The target was a bacterial T9SS type A sorting domain-containing protein.

Target sequence: MKRLESYHLSQNYPNPFNPCTEISYHLPKPSFVTLKVYDVLGREMMTLVNEKKPAGTYKINLNALGLESGIYFYQLKTEDFTEKKKMILLK

Starting nanobody, numbered sequentially along the chain like the target: QVQLQESGGGLVQPGGSLRLSCAASGSSIIDYDLGWYRQPPGKQREWVATITEGGDPYYADSVKGRFAISRDNAKNTVYLQMNDLKPEDTAVYYCNALIYEEVSWGQGTQVTVSS

Backbone model:
Amino acid sequence: MKRLESYHLSQNYPNPFNPCTEISYHLPKPSFVTLKVYDVLGREMMTLVNEKKPAGTYKINLNALGLESGIYFYQLKTEDFTEKKKMILLK
Amino acid sequence: QVQLQESGGGLVQPGGSLRLSCAASGSSIIDYDLGWYRQPPGKQREWVATITEGGDPYYADSVKGRFAISRDNAKNTVYLQMNDLKPEDTAVYYCNALIYEEVSWGQGTQVTVSS
Repeated sequence: MKRLESYHLSQNYPNPFNPCTEISYHLPKPSFVTLKVYDVLGREMMTLVNEKKPAGTYKINLNALGLESGIYFYQLKTEDFTEKKKMILLK
Repeated sequence: QVQLQESGGGLVQPGGSLRLSCAASGSSIIDYDLGWYRQPPGKQREWVATITEGGDPYYADSVKGRFAISRDNAKNTVYLQMNDLKPEDTAVYYCNALIYEEVSWGQGTQVTVSS
């Protein structure tokens, strides 16, 4: 079992997905968190998280019913951390 | 960092075939996810196909069974074989390359399917 003492953004599962997927992340301390979805042209498509959260591990269900099939990025951003991952939507 | 250049576009009759190439320079493509997108006249750019760094291909429903994406890491090139072309496949075709948090695009190549 992996102990997380730092920020972490997981790869979404399932991937590819249709139209639902799960994203997990970990905060080692209280943080103001944004988790947003972008397309390959950099356009912001969705905001999944935009609030202060205590330390812990979180799971977010993304429903992409309103998006077209293709490649998207999701980005976790806090004051101290930023990481972006790719996901594949196949409707 | 990586620069992409498409080629192989042109005018073709319905039912015909074309093979697009996308040559990469500046970096090896071995760790990249590679893709093809297209922009039909007067419409937004839309996804066509992706091949992951591990070699797994994925296709939009509209091209599945007719198009085949492939990669040749030794030649630093990604291909799109387009068979059974239809007028609705007319578009500027763009390749892209994704690594980490970066997206790179080619300049595009015109494909026109008209009798």

Every structure and binding effect described here was computed, and none was measured.

Given D56S/Y100D, the first mutant was expected to bind about as well as the starting design. Position 56, in the binder's CDR2, made no steady contact as either Asp or Ser. In CDR3, Tyr100 only grazed the target's Phe73, and Asp did the same. Neither substitution seemed to disturb anything important, and the starting design remained the current lead.

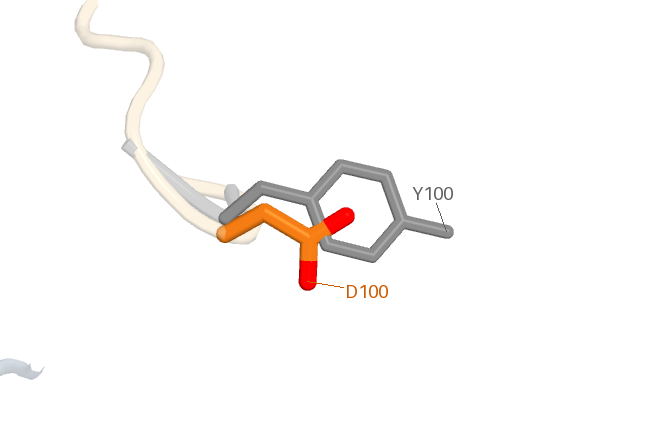
Y100D, with no target residue near enough to draw; in the close-ups, old side chains are gray, new ones orange and target residues blue. Here and below, any dashes link polar atoms that lie close in one sampled model; some don't hold up in repeat predictions, and the text doesn't count them.

With T50K/L98Y introduced, binding was predicted to weaken sharply. The binder's Thr50, in CDR2, had rested against the target's Ile71, and Leu98, in CDR3, against the target's Phe73. The mutant could not be placed reliably, so its new contacts were unknown. A charged lysine and a bulky tyrosine may both have been awkward on this hydrophobic patch.

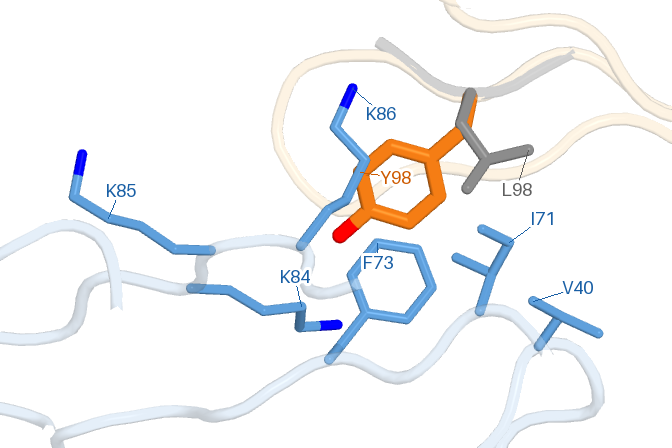
L98Y, laid onto the earlier design's pose, with target Val40, Ile71, Phe73 and Lys84 to Lys86.

L98V/I99Y was evaluated next, and the prediction was strongly unfavorable. Both substitutions lay in CDR3, where Leu98 had met the target's Phe73 and Ile99 had no lasting contact. No dependable pose emerged. Valine is shorter than leucine and branches closer to the backbone, so it may have fitted poorly, though the large ring at 99 could equally have been responsible.

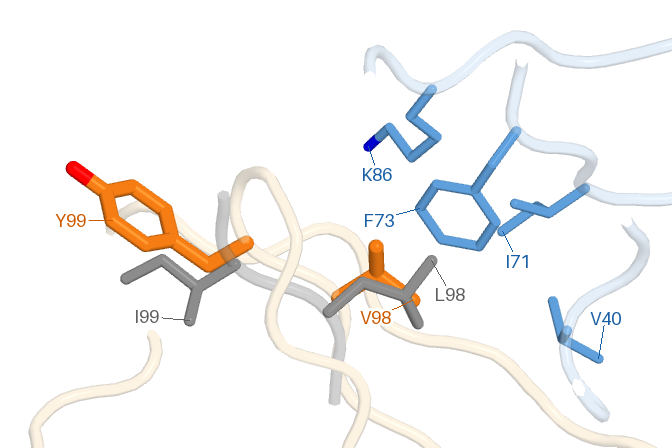
L98V and I99Y, with target Val40, Ile71, Phe73 and Lys86.

The modelled grip of T50W/I99M on the target loosened. Tryptophan replaced the small binder threonine that lay against the target's Ile71, while methionine replaced an isoleucine with no steady partner. The mutant's position on the target was uncertain. Together with the earlier lysine, this hinted that position 50 had little room, although neither substitution was tested alone.

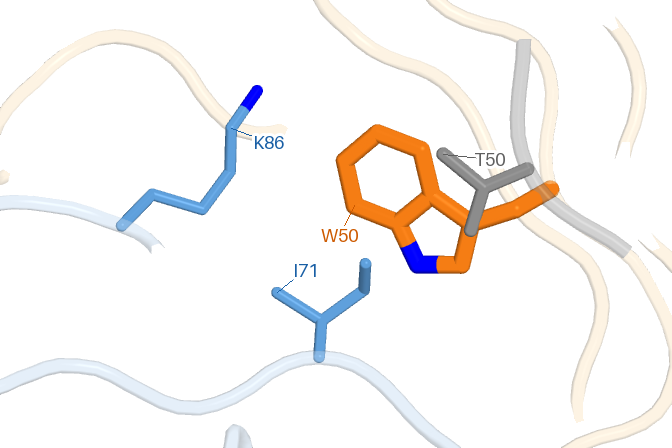
T50W, with target Ile71 and Lys86.

Computation placed D33R/Y58G far below the current lead. The binder's Asp33, in CDR1, had formed a salt bridge with the target's Lys86, and Tyr58, in CDR2, had covered the target's Pro16, Ile88 and Leu90. The model gave no trustworthy complex. Arginine would set one positive charge against another and glycine would remove the ring entirely, so either could have accounted for the loss.

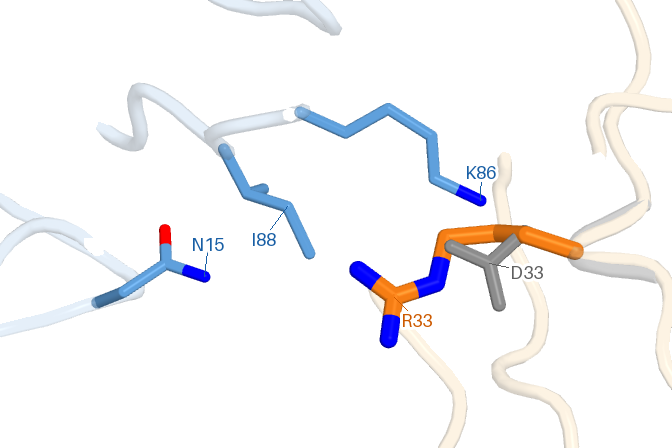
D33R, overlaid on the earlier design's pose, with target Asn15, Lys86 and Ile88.

Given I99Q/V103L, the mutant was expected to fall short of the current lead. In the binder's CDR3, Val103 had leaned on the target's Phe73, while Ile99 had no regular contact. Leucine kept the hydrophobic character at 103, and glutamine put a long polar side chain at 99. Without a reliable pose, the contacts could not explain the decline.

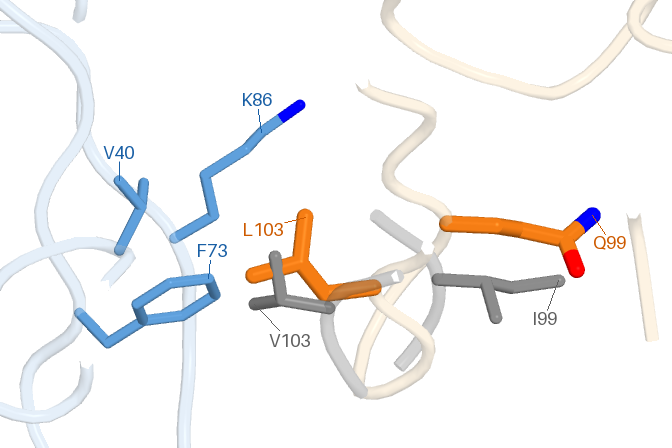
V103L and I99Q, with target Val40, Phe73 and Lys86.

When T52M/Y58W was introduced, predicted binding weakened. In the binder's CDR2, Thr52 had just brushed the target's Ile88, and Tyr58 had lain across the target's Pro16, Ile88 and Leu90. Both replacements were larger, and the resulting pose was uncertain. Tryptophan kept an aromatic ring at 58, but two enlarged side chains near the same target residue may have crowded each other.

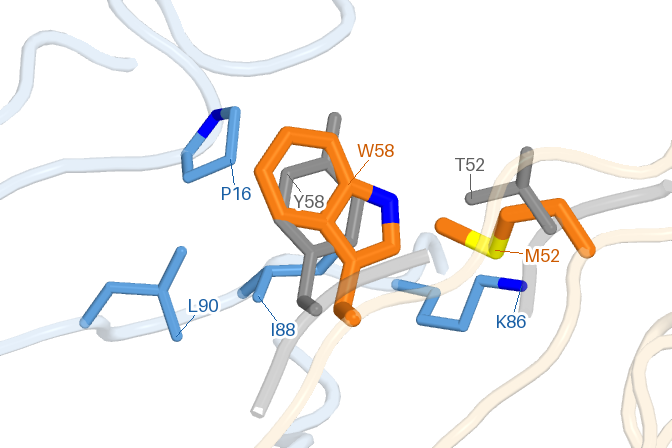
Y58W and T52M, with target Pro16, Lys86, Ile88 and Leu90.

For D33Q/Y58I, the computed verdict was strongly unfavorable. Glutamine could offer hydrogen bonds but lacked the charge that paired the binder's Asp33 with the target's Lys86. Isoleucine was hydrophobic but lacked the flat face that Tyr58 presented to the target's Pro16, Ile88 and Leu90. No convincing pose was found, which suggested that general polarity and greasiness were not enough for this pair of positions.

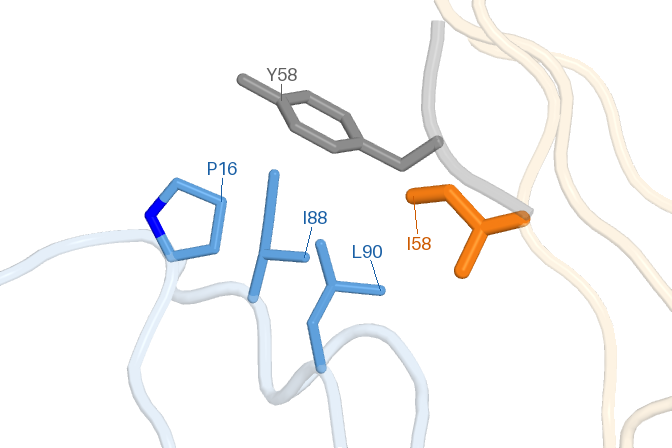
Y58I, with target Pro16, Ile88 and Leu90.

The predicted hold of D33G/L98I on the target slackened greatly. Glycine removed the binder's acidic partner for the target's Lys86, and isoleucine reshaped the side chain that had met the target's Phe73. Again the binding arrangement was unresolved. All three mutants lacking Asp33 had now fared very poorly, which pointed toward the salt bridge, although each carried a second substitution.

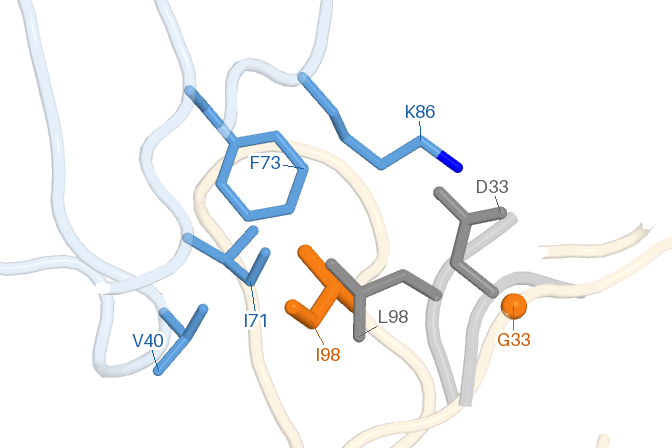
L98I and D33G, laid onto the earlier design's pose, with target Val40, Ile71, Phe73 and Lys86.

The calculations ranked L34P/Y100N above the current lead. Position 34, in the binder's CDR1, had no steady contact before or after, and Asn100 gave up the tyrosine's faint touch on the target's Phe73. The gains appeared next door, where the binder's Asp33 now nestled against the target's Lys86 as well as pairing with its charge. The binder's Glu101 also traded a hydrogen bond to the backbone of the target's Lys84 for one from its own backbone to that residue. The benefit was probably indirect, perhaps through loop shape, and could not be assigned to either substitution. This mutant became the current lead.

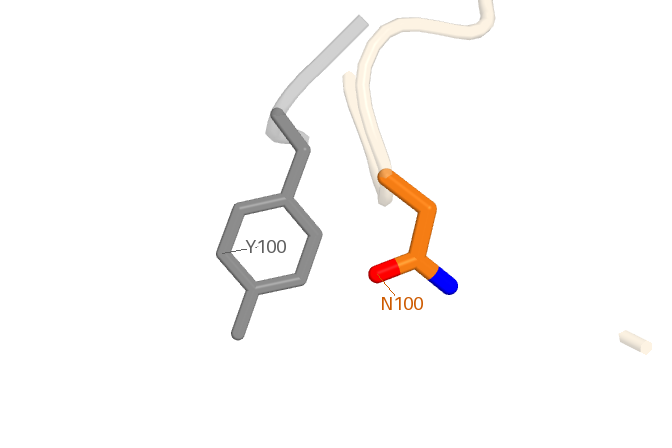
Y100N, with no target residue close enough to be drawn.

Given I99T/E102D, the next mutant was expected to surpass the current lead by a wide margin. The substituted CDR3 residues did little directly: Thr99 skimmed the target's Phe73 and Lys86, and position 102 still had no steady partner. Their neighbors, however, rearranged. The binder's Asn100 now lay against the target's Lys85 and hydrogen-bonded to the backbone of the target's Lys86. The binder's Leu98 left the target's Phe73 and Lys86 to lie on Val40 and Ile71, and Glu101 lost its backbone bond to the target's Lys84.

The two substitutions seemed to have reseated the loop so that asparagine, a good partner for backbone groups, could reach a target strand. Both were carried forward, with L34P/Y100N, as the current lead.

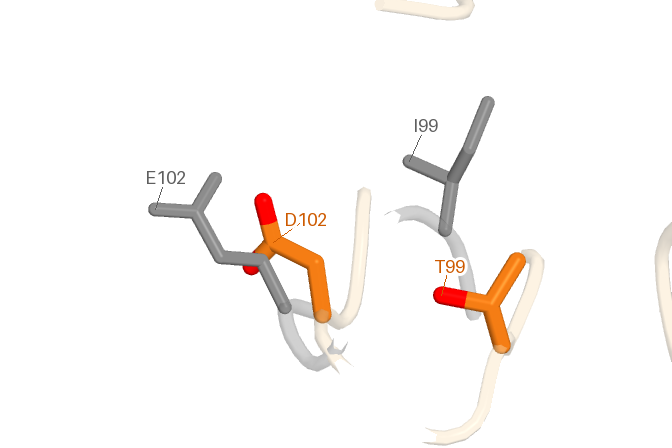
I99T and E102D, with no target residue near enough to appear.

With L98M/V103L added, binding was predicted to stay about the same. The binder's Met98 kept leucine's contacts with the target's Val40 and Ile71 and also reached Phe73 and Lys86. At binder position 103, leucine met the target's Val40 where valine had met Phe73. The two side chains apparently shared out the same hydrophobic patch differently, with no net gain, and the lead was unchanged.

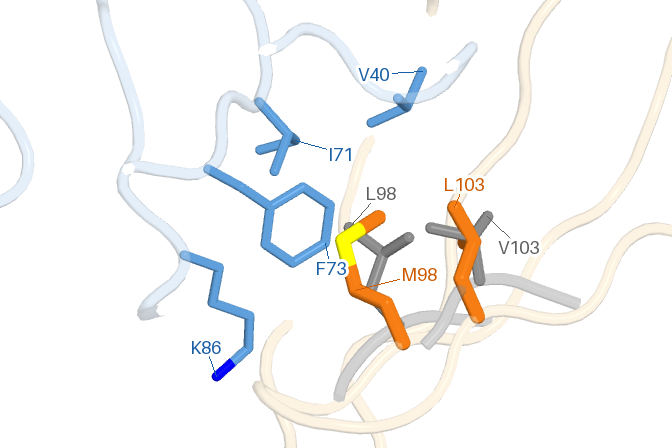
L98M and V103L, with target Val40, Ile71, Phe73 and Lys86.

D33K/V103G was assessed, and the predicted effect was severely unfavorable. The binder's Asp33 had both pressed against the target's Lys86 and balanced its charge, while Val103 had rested on the target's Phe73. The mutant had no reliable placement. Lysine facing lysine would be expected to repel, and glycine left no side chain for the aromatic ring, so both substitutions plausibly contributed.

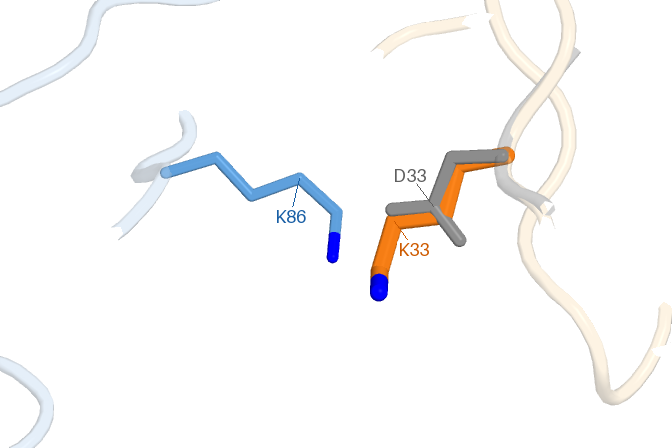
D33K, superimposed on the earlier design's pose, with target Lys86.

The modelled grip of T99I/N100D loosened dramatically. With isoleucine restored, binder position 99 lost its light contacts. Asp100 only grazed the target's Phe73, giving up asparagine's contact with Lys85 and its bond to the backbone of Lys86. The binder's Leu98 returned from the target's Val40 to Phe73 and Lys86, and Glu101 regained its backbone bond to the target's Lys84.

The loop had evidently slipped back toward its earlier arrangement, even with Asp102 present. Aspartate at 100 had seemed harmless in the first mutant, but at that stage there had been no hydrogen bond there to lose.

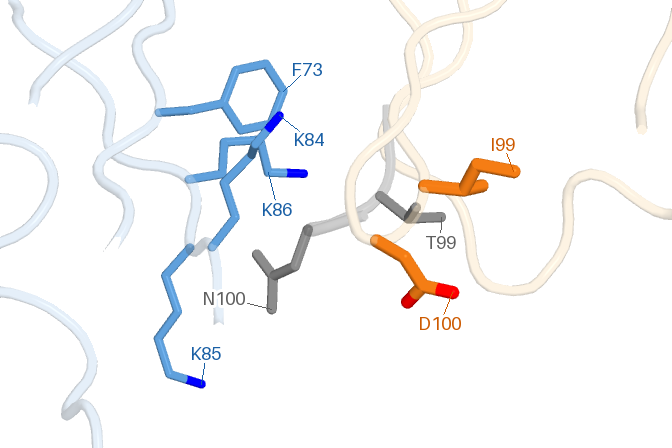
N100D and T99I, with target Phe73, Lys84, Lys85 and Lys86.

Computation put L98V/V103Y below the current lead. The binder's Val98 touched the target's Phe73 and Lys86 instead of Val40 and Ile71, while Tyr103 kept the contact with the target's Phe73. The binder's framework Trp105 gained a hydrogen bond to the backbone of the target's Val40, but this did not compensate. The shorter valine may have been unable to fill the space that leucine occupied.

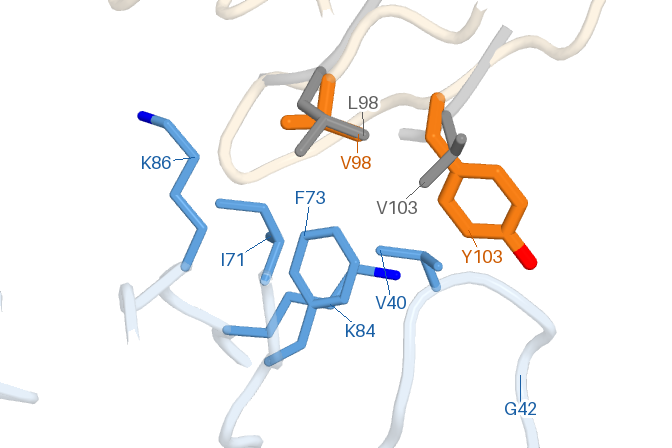
L98V and V103Y, with target Val40, Gly42, Ile71, Phe73, Lys84 and Lys86.

Given Y58R/V103F, the mutant was expected to fall far short of the current lead. Arginine brought a charge to the binder position that had covered the target's nonpolar Pro16, Ile88 and Leu90, and phenylalanine enlarged the one facing the target's Phe73. No credible pose was obtained. The preceding mutant had kept a defined pose with a ring at 103, so losing Tyr58 was the likelier cause.

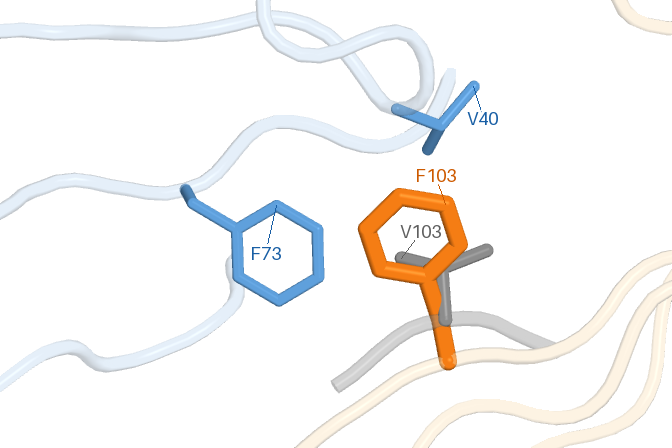
V103F, laid onto the earlier design's pose, with target Val40 and Phe73.

Once T99S/N100L was introduced, binding was predicted to weaken. The binder's Ser99 kept threonine's light touch on the target's Phe73 and Lys86. Leu100 lay against the target's Lys85 and Lys86, but the backbone hydrogen bond was gone, as expected for a side chain without polar groups. The binder's Asp33 also lost its close packing with the target's Lys86, and framework Arg45 lost the target's Leu41. Nonpolar contact at 100 seemed an incomplete replacement for the amide.

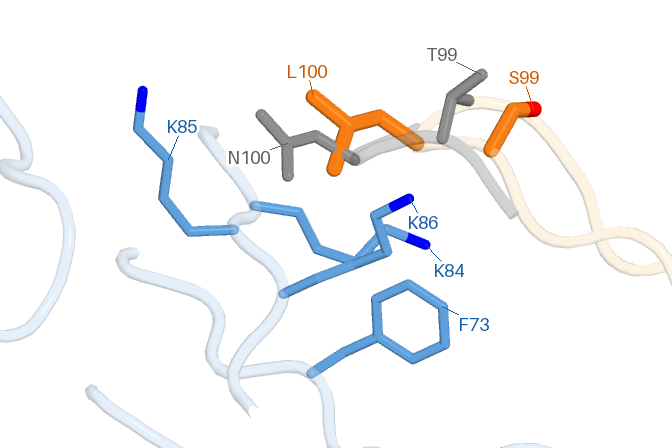
N100L and T99S, with target Phe73, Lys84, Lys85 and Lys86.

The prediction for T52L/T99Y was heavily unfavorable. The binder's Leu52 made fuller contact with the target's Ile88 than threonine had, but Tyr99 found no steady partner. The binder's Asn100 lost both of its interactions with the target's Lys85 and Lys86, and Leu98 lost the target's Val40, while Glu101 settled against the target's Lys84. With Asn100 itself unchanged, this suggested that a small residue at 99 helped position it.

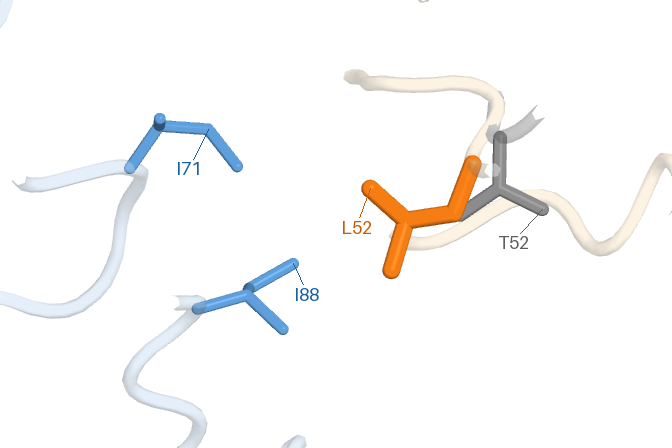
T52L, with target Ile71 and Ile88.

The computed grip of T52V/L98M neither tightened nor loosened appreciably. The binder's Val52 sat more firmly on the target's Ile88. Met98 kept the target's Ile71 and exchanged Val40 for Phe73, and the binder's Asn100 gained a hydrogen bond to the target's Lys86. Modest nonpolar changes were apparently tolerated here, but the added contacts brought no predicted advantage, and the lead stayed as it was.

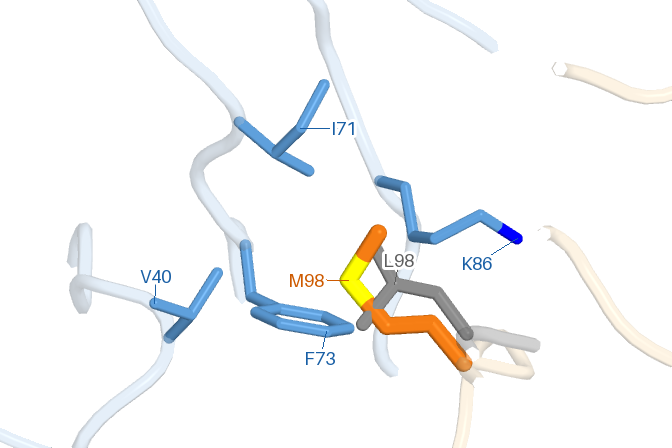
L98M, with target Val40, Ile71, Phe73 and Lys86.

The best design overall was therefore L34P/I99T/Y100N/E102D, which had a confidently modelled interface and was predicted to bind far better than the starting nanobody.

Final sequence: QVQLQESGGGLVQPGGSLRLSCAASGSSIIDYDPGWYRQPPGKQREWVATITEGGDPYYADSVKGRFAISRDNAKNTVYLQMNDLKPEDTAVYYCNALTNEDVSWGQGTQVTVSS

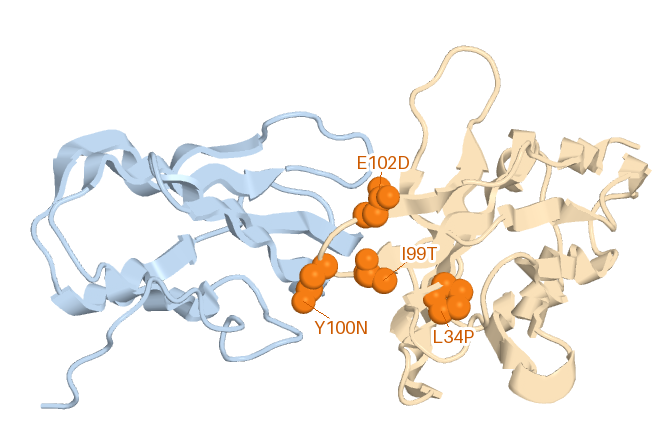
The whole final complex, with the target pale blue, the binder pale orange and the side chains that differ from the start as orange spheres.

Taken together, the predictions favored a binder that covered the target's hydrophobic face and made two specific polar contacts at its Lys86. One was a salt bridge from the binder's Asp33, and the other a hydrogen bond from Asn100 to the target backbone. The binder's Tyr58 covered the target's Pro16, Ile88 and Leu90, and its small Thr50 met Ile71. Leucine or methionine suited binder position 98, over the target's Ile71 and its neighbors, with valine at 103 against the target's Phe73, or leucine when paired with Met98. The framework, never varied, supplied the rest: Tyr37, Arg45 and Trp105 lay on the target's Val40 and Leu41, and Trp47 on its Ser69, Gly70 and Leu90.

The predictions also favored a small threonine at binder position 99, kept alongside Pro34 and Asp102, whose separate contributions remained unknown. They disfavored mutants that lost the acid at 33, replaced Tyr58, put a long or bulky side chain at 50, or gave up Asn100 once it had engaged. Valine, isoleucine or tyrosine at 98, glycine or a ring at 103, and large residues at 99 likewise appeared only in mutants that fell behind. Because every mutant carried two substitutions, these preferences were inferences, but they pointed toward preserving the existing anchors and tuning the loop residues that seemed to position them.